Side-chain replacements in an antibody Fv modelled against peptide chain release factor 2

The target is peptide chain release factor 2 from Sphingobacteriales, possibly a single domain of it.

Target sequence: MTYKEQYLYLKQKTADSYNLWIKAQNQLASDEDGFLNEQLWDNLEFSASDLQKSQNEFNKFCSIIRKGKFSAHDILGEQQACA

Starting Fv, numbered sequentially along each chain: VH: QVQLVQSGAEVKKPGASVKVSCETSGYTFTDRSISWVRQAPGHGLEWMGWIYPGNGVTNYAQKLQGRVTMTTDTSTSTAYMELRSLRSDDTAVYYCARGLRGSGPFGYWGQGTLVTVSS VL: DIQMTQSPSSVSASVGDRVTITCRASQGNEIFFAWFQHKPGKAPKLLIYAASKLASGVPSRFSGSGSGTDFTLTISSLQPEDFATYYCQQSYNLRPTFGQGTRLEIK

A model of the two together, with the target as the first chain:
């Protein structure tokens, strides 16, 4: 897997995890008895940990890129990549 | 009856490390994250980070990134917080805390562990 | 990180007074907003969660209100045991933060 392929994969994975976490928050907020529903809280807890895992992996990848002797833009093709 | 019981007070010199334990009971340890919160004398509460024992994922406060490590031992239902390269301004009472429900507000707290950093 | 600003920094009041403490968050949502009481030598105690819901075992003289970025804790009739420092907390994002605290003195 090239650096660009890994970047796009991690970026998409993080976006997907973020969307699931937002959905969990909205389900909790919109349910009349949501604060009493342990399953909605369990889902929120898991989705929060999953989002954090994805962010950690993305940040670790970006740390490796920044330590390289080349521009992240030049390797990944996005001006704000790993900024 | 959820309980969080912390290890005893520690006295350390600058540059050393400290590791505080938080033994949990009364719930399924892997189902909920554990947060660490500290309070220095004359200061407010400061969140340090959390760990989710279900998959070991951590999230650290930006100020402490690189100096803190949070771990768990599932066999003893115990969470650990290690703070390295101690400075005098790390003198504080350190608490472990668990959300009332999931990642909600911290409804359960340990008794606190005083860590004193002095030369 | 979400900035949390409490007002006032301290307040001195008599038993029976109505006390109001405010908290402003740079971003927020009432669902993930809480108030804590902290007494010397003890762990913090959750008073209010979801901005307005009373935690188990907390006296009804405590109430919370607010939405968006502005939140209020009210003690309707101050009691001697209410001497403490009070903290707001948000957990809207994955990185909870506390306000700087409000110290309440009983005259």
């Amino acid at each position: 897997m090239t650096y660009k392929e890994q970047y796009l994969y991690l970026k998409q994975k993080t976006a997907d995890s973020y969307n699931l976490w937002i959905k969990a928050q909205n389900q909790l907020a919109s349910d009349e008895d949501g604060f009493l529903n342990e399953q909605l809280w369990d889902n929120l807890e898991f989705s929060a940990s999953d989002l954090q895992k994805s962010q950690n992996e993305f940040n670790k990848f970006c740390s490796i890129i920044r330590k390289g002797k080349f521009s992240a833009h030049d390797i990944l093709g996005e001006q704000q990549a790993c900024a | 009856q959820v309980q969080l019981v912390q290890s005893g007070a520690e006295v350390k010199k600058p540059g050393a490390s400290v590791k505080v334990s938080c033994e949990t009971s009364g719930y399924t340890f892997t189902d909920r994250s554990i947060s660490w919160v500290r309070q220095a004398p004359g200061h407010g509460l400061e969140w340090m980070g959390w760990i989710y024992p279900g998959n070991g994922v951590t999230n650290y406060a930006q100020k402490l990134q690189g100096r803190v490590t949070m771990t768990t031992d599932t066999s003893t239902s115990t969470a650990y917080m290690e703070l390295r390269s101690l400075r005098s301004d790390d003198t504080a009472v350190y608490y472990c805390a668990r959300g009332l429900r999931g990642s909600g507000p911290f409804g359960y707290w340990g008794q606190g562990t005083l860590v004193t950093v002095s030369s | 990180d979400i900035q949390m600003t409490q007002s006032p920094s301290s307040v001195s009041a008599s038993v029976g007074d109505r006390v109001t403490i405010t908290c402003r968050a740079s971003q927020g949502n009432e669902i993930f907003f809480a108030w804590f009481q902290h007494k010397p030598g003890k762990a913090p105690k959750l008073l209010i969660y979801a901005a307005s819901k009373l935690a188990s075992g907390v006296p009804s003289r405590f109430s919370g209100s607010g939405s968006g970025t502005d939140f209020t804790l009210t003690i309707s009739s101050l009691q001697p045991e209410d001497f403490a420092t009070y903290y707001c907390q948000q957990s809207y994002n994955l990185r909870p933060t506390f306000g700087q605290g409000t110290r309440l003195e009983i005259k």

All structures and changes in binding described here are computational predictions, and none has been measured.

The first candidate carries heavy-chain p.Ser33Gly in CDR-H1, where serine hydrogen-bonds to target Glu45 through both backbone and side chain. Predicted affinity decreases relative to the starting design, which remains the current lead. Glycine keeps only the backbone bond, and several light-chain contacts also disappear, suggesting that the serine hydroxyl helps to seat the Fv.

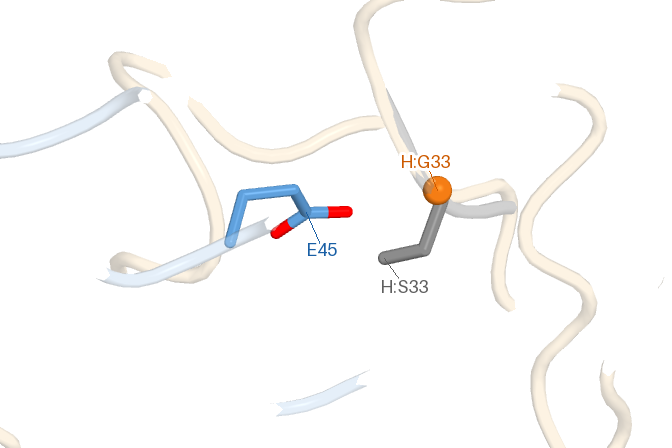
Heavy-chain p.Ser33Gly beside target Glu45, with the old side chain in gray, the new residue in orange and the target in blue. These views use one predicted model apiece and draw its polar contacts as dashes; some don't hold up in repeat predictions, and the text doesn't count them.

Heavy-chain p.Asn59Pro alters a CDR-H2 asparagine that lies against target Gln52 and hydrogen-bonds to it. The result is a decrease in predicted affinity. No reliable binding arrangement emerges, plausibly because proline lacks the bonding amide and constrains the backbone.

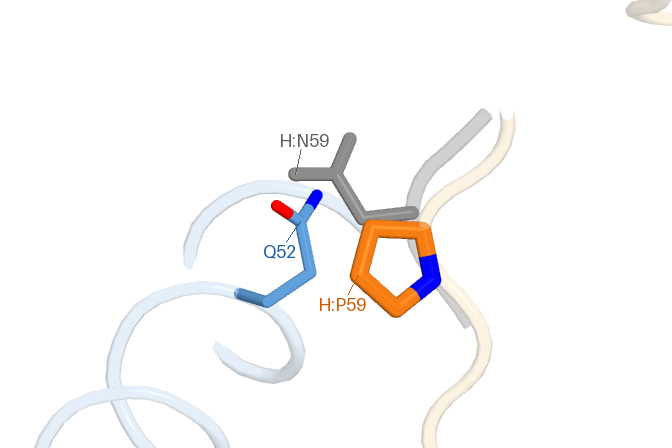
Heavy-chain p.Asn59Pro with target Gln52.

In CDR-H3, heavy-chain p.Ser103Glu replaces a serine whose backbone bonds to target Glu45. Predicted affinity increases, and this candidate becomes the current lead. The glutamate itself only grazes target Trp41, but contacts shift around it. Heavy-chain Arg32 and Tyr52 gain contact with target Glu45 and Phe46, respectively, while heavy-chain Asp31 approaches the like-charged target Asp42. Hydrogen bonds from heavy-chain Arg101 to target Phe35 and from light-chain Tyr92 to target Gln25 are lost. The benefit may come from this resettling, since the glutamate's own contact does not explain it.

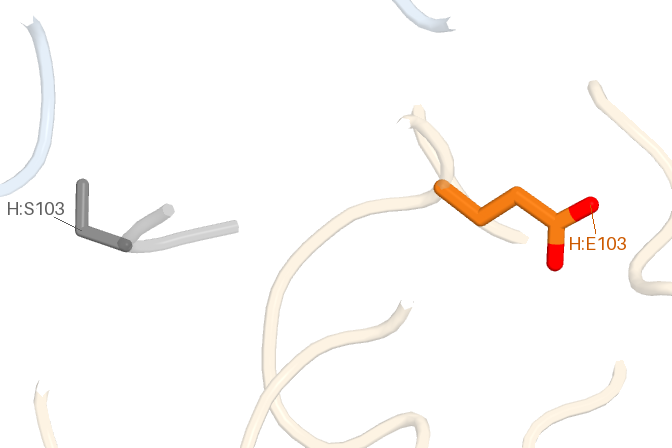
Heavy-chain p.Ser103Glu, with the old binder superimposed on the new pose and no target residue near enough to draw.

With Glu103 retained, heavy-chain p.Ser33Asp changes the serine that is doubly bonded to target Glu45. Predicted affinity decreases sharply, and the complex cannot be modelled with confidence. A carboxylate in place of the hydroxyl would probably repel the glutamate instead of donating a hydrogen bond to it.

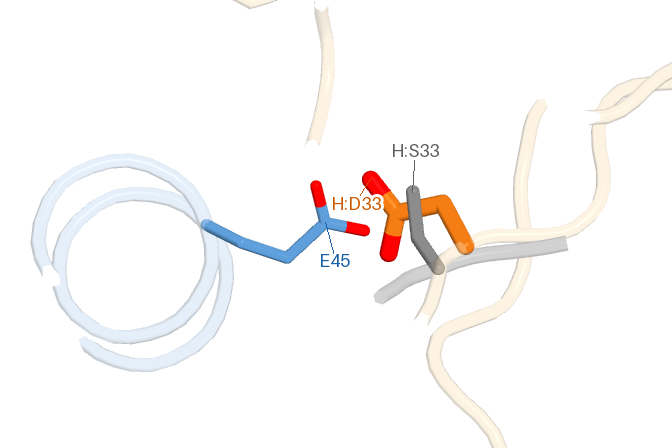
Heavy-chain p.Ser33Asp with target Glu45.

Heavy-chain p.Val57Leu lengthens a CDR-H2 side chain that rests against target Gln52 and Lys53. A large decrease in predicted affinity follows, with no dependable pose. Both residues are hydrophobic, so shape is the likelier cause: leucine may reach too far where the compact valine fits against the helix.

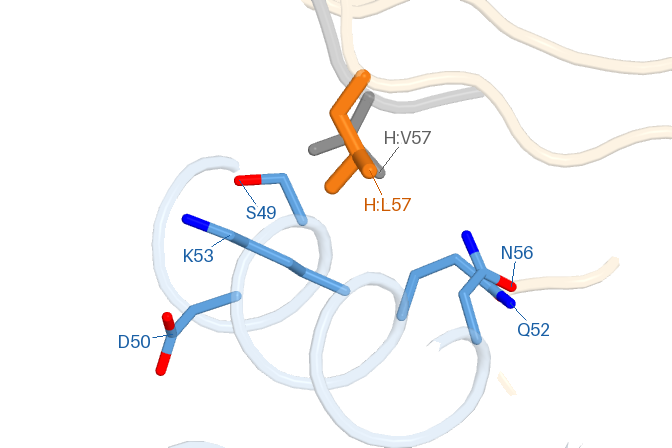
Heavy-chain p.Val57Leu superimposed on the earlier design's pose, with target Ser49, Asp50, Gln52, Lys53 and Asn56.

The next replacement is light-chain p.Lys53Ile, at a CDR-L2 lysine lying against target Phe35. Predicted affinity decreases markedly. Isoleucine still meets Phe35, and light-chain Asn29 and Ile31 gain contacts with target Gln25, while heavy-chain Tyr52 loses target Phe46. These changes do not account for so large a drop, although lysine's flexibility or its charge near an acidic target may matter.

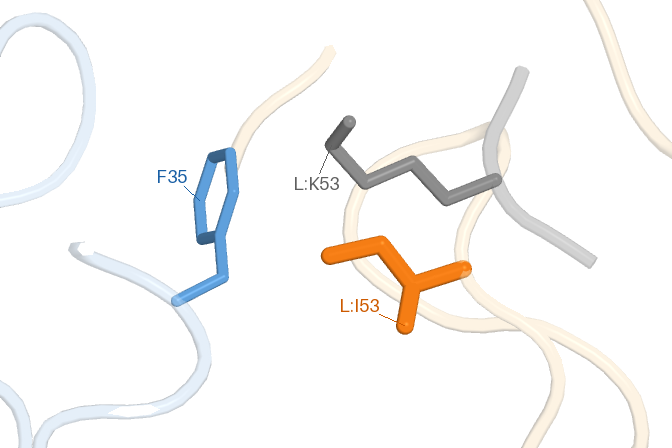
Light-chain p.Lys53Ile with target Phe35.

Heavy-chain p.Gly104Phe puts an aromatic ring at a CDR-H3 position that only brushes target Trp41. Here predicted affinity decreases steeply, and the placement of the Fv becomes uncertain. There is probably too little room for so bulky a group beside the tryptophan.

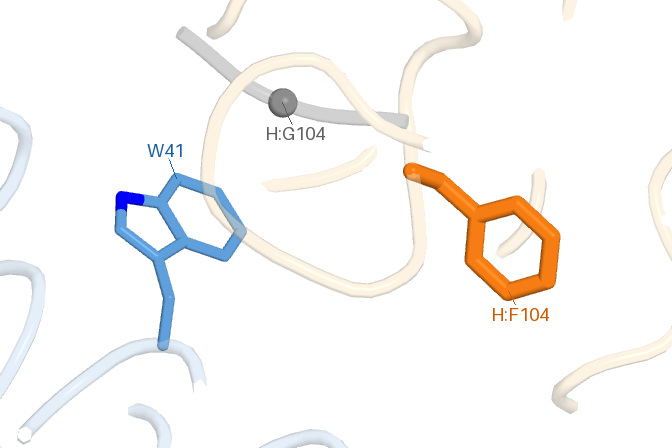
Heavy-chain p.Gly104Phe superimposed on the earlier design's pose, with target Trp41.

Heavy-chain p.Ser33Glu returns to the serine that hydrogen-bonds to target Glu45. The decrease in predicted affinity is large, and no convincing complex forms. As with aspartate, repulsion between carboxylates is a likely cause, and the longer side chain evidently offers no escape from it.

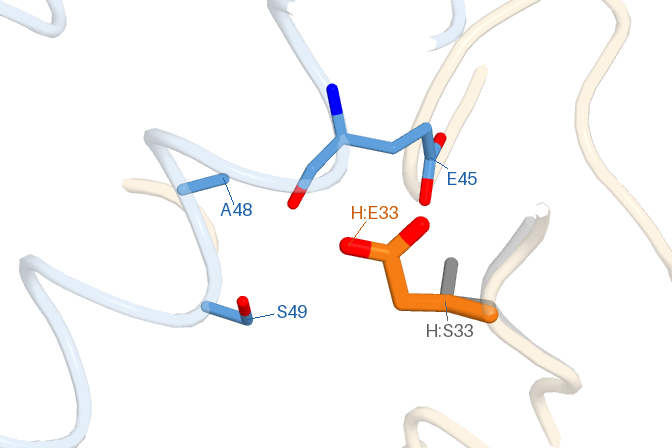
Heavy-chain p.Ser33Glu superimposed on the earlier design's pose, with target Glu45, Ala48 and Ser49.

In CDR-L3, light-chain p.Leu94Thr replaces a leucine nestled among target Trp21, Ala48 and Leu51, with Gln52 alongside. Predicted affinity decreases greatly, leaving no trustworthy pose. Threonine is shorter and more polar, and presumably fits this mainly hydrophobic patch poorly.

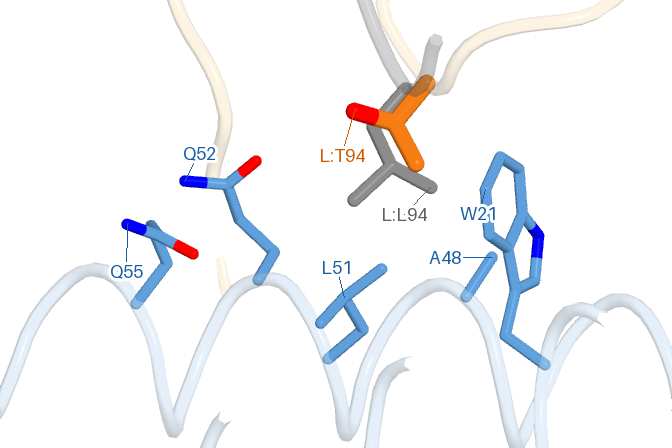
Light-chain p.Leu94Thr with target Trp21, Ala48, Leu51, Gln52 and Gln55.

Heavy-chain p.Asn55Ile alters a CDR-H2 asparagine that hydrogen-bonds to target Ser49 in the current lead. This candidate shows a pronounced decrease in predicted affinity. Isoleucine touches Ser49 but cannot bond to it through its side chain, and target Glu45 loses both its contact with heavy-chain Arg32 and its bond to the heavy-chain Ser33 hydroxyl. The asparagine may therefore help to hold neighbouring CDR-H1 in position.

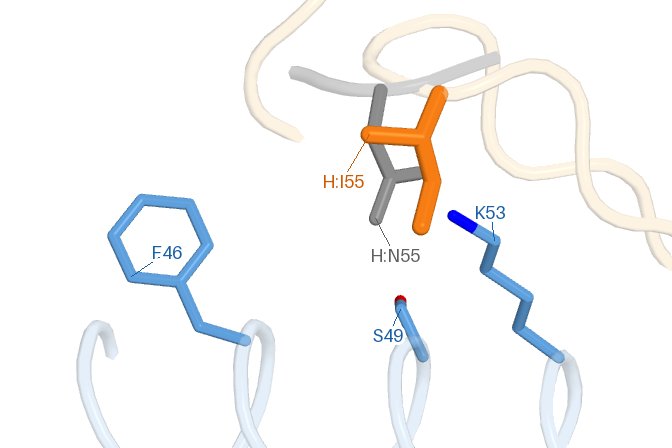
Heavy-chain p.Asn55Ile with target Phe46, Ser49 and Lys53.

Light-chain p.Leu94Phe enlarges the leucine that sits against target Trp21, Ala48, Leu51 and Gln52. Predicted affinity decreases substantially, again without a well-defined complex. Taken with the threonine result, this suggests that the patch demands a particular size and shape as well as hydrophobicity.

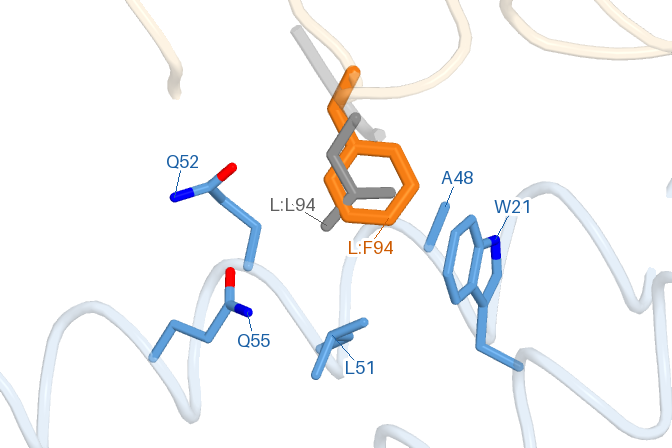
Light-chain p.Leu94Phe with target Trp21, Ala48, Leu51, Gln52 and Gln55.

Heavy-chain p.Arg101Gln changes a CDR-H3 arginine that initially reached target Phe35, Glu38 and Trp41 but has no persistent target contact in the current lead. Predicted affinity increases, so Gln101 joins Glu103 in the lead. The glutamine likewise lacks a stable partner in this model, but the backbone of adjacent heavy-chain Leu100 now bonds to target Glu45. Removing a long, charged side chain with no partner may let the loop settle more favorably.

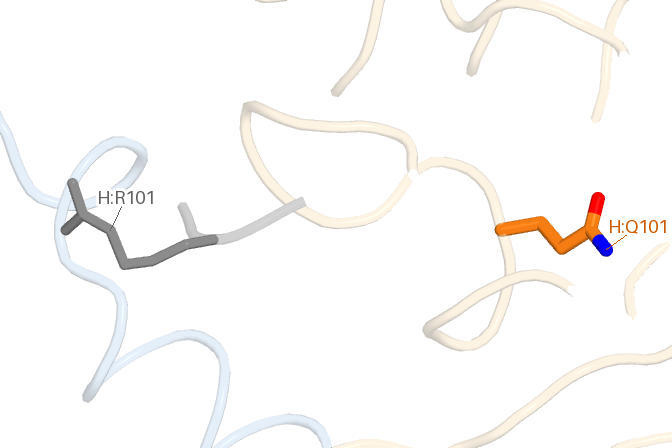
Heavy-chain p.Arg101Gln, with the old binder superimposed on the new pose and no target residue near enough to draw.

Heavy-chain p.Arg32Gly removes a CDR-H1 side chain that forms salt bridges with target Glu38 and Asp42 and lies along Trp41 and Glu45. Predicted affinity decreases drastically, and the Fv finds no reliable position. Glycine offers neither charge nor contact surface, so the arginine is probably a principal anchor on this acidic face.

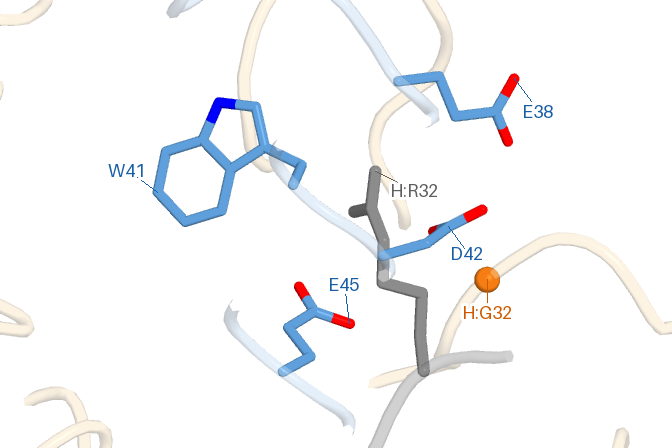
Heavy-chain p.Arg32Gly with target Glu38, Trp41, Asp42 and Glu45.

One position earlier, heavy-chain p.Asp31Arg reverses the charge of an aspartate that touches the similarly negative target Asp42. An increase in predicted affinity makes this the current lead, now carrying Arg31, Gln101 and Glu103. Arginine keeps the contact and forms a salt bridge with Asp42. Exchanging repulsion for a complementary charge is the probable source of the gain.

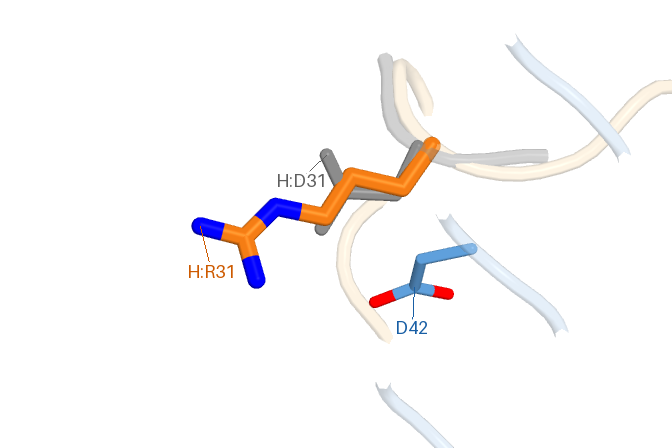
Heavy-chain p.Asp31Arg with target Asp42.

Heavy-chain p.Ser33Tyr substitutes a phenol for the small hydroxyl side chain bonded to target Glu45. Predicted affinity decreases by a wide margin. Tyrosine leans against Glu45 and keeps the backbone bond, but the side-chain bond is gone, as are the heavy-chain Leu100 bond to Glu45 and the heavy-chain Pro105 contact with target Leu36. Together, the replacements tried here suggest that the position needs a small hydrogen-bond donor.

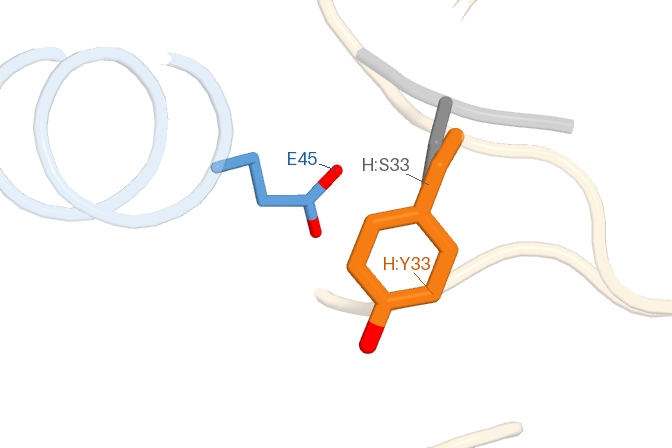
Heavy-chain p.Ser33Tyr with target Glu45.

Heavy-chain p.Arg31Lys exchanges the arginine salt-bridged to target Asp42 for another basic residue. Predicted affinity is essentially unchanged, and the current lead keeps arginine. Lysine touches Asp42 without a modelled salt bridge, which implies that the earlier gain owes more to replacing a negative charge with a positive one than to that specific bridge.

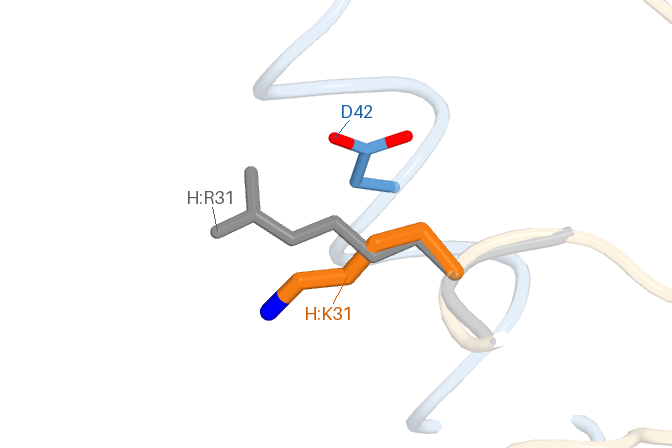
Heavy-chain p.Arg31Lys with target Asp42.

Heavy-chain p.Gly104Thr adds a small branched side chain where glycine just reaches target Trp41. Predicted affinity stays about level, and glycine is retained. Threonine makes fuller contact with Trp41 to no evident benefit. The site seems to accommodate a modest side chain, although phenylalanine was not tolerated in an earlier lead.

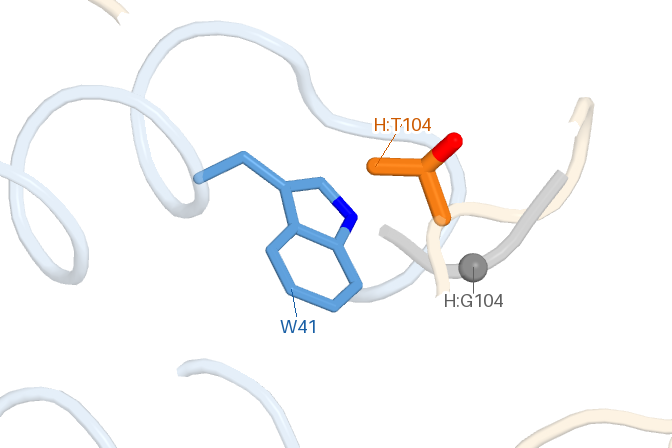
Heavy-chain p.Gly104Thr with target Trp41.

The best design overall carries heavy-chain p.Asp31Arg/p.Arg101Gln/p.Ser103Glu and an unchanged light chain. Its predicted affinity is far higher than that of the starting Fv, and its interface is modelled with confidence. In this complex, heavy-chain Gln101 also touches and hydrogen-bonds to target Trp21, a contact not seen when that replacement was introduced.

Final sequence: VH: QVQLVQSGAEVKKPGASVKVSCETSGYTFTRRSISWVRQAPGHGLEWMGWIYPGNGVTNYAQKLQGRVTMTTDTSTSTAYMELRSLRSDDTAVYYCARGLQGEGPFGYWGQGTLVTVSS VL: DIQMTQSPSSVSASVGDRVTITCRASQGNEIFFAWFQHKPGKAPKLLIYAASKLASGVPSRFSGSGSGTDFTLTISSLQPEDFATYYCQQSYNLRPTFGQGTRLEIK

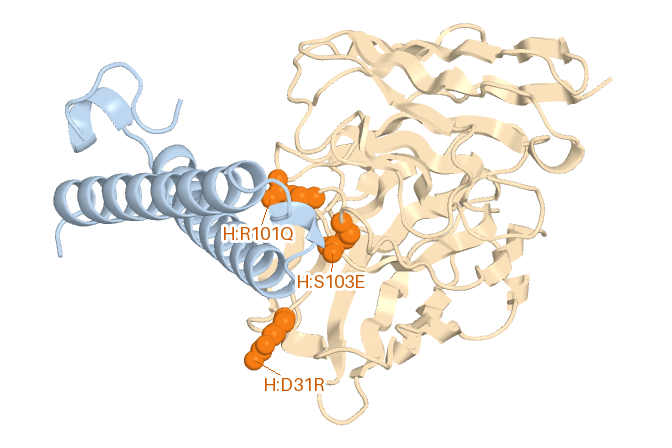
The whole final complex, with the target in pale blue, the binder in pale orange and the side chains that differ from the start as orange spheres.

The predictions favor a binder that meets the target's acidic helical face with positive charge and well-placed hydrogen bonds. On the heavy chain, this means Arg32 against target Glu38 and Asp42, arginine or lysine at position 31, and the small Ser33 hydroxyl at target Glu45. Further along the helix, the heavy-chain amides Asn55 and Asn59 suit target Ser49 and Gln52, with compact Val57 beside Gln52 and Lys53. On the light chain, Leu94 fits the hydrophobic patch of target Trp21, Ala48 and Leu51, and Lys53 is preferred to isoleucine at target Phe35. In CDR-H3, Gln101 and Glu103 are favored, probably in part through how the loop sits, and position 104 is best kept small. The models disfavor acidic side chains facing target Asp42 or Glu45, extra bulk at closely fitted positions, and the exchange of a side-chain hydrogen bond for nonpolar contact alone.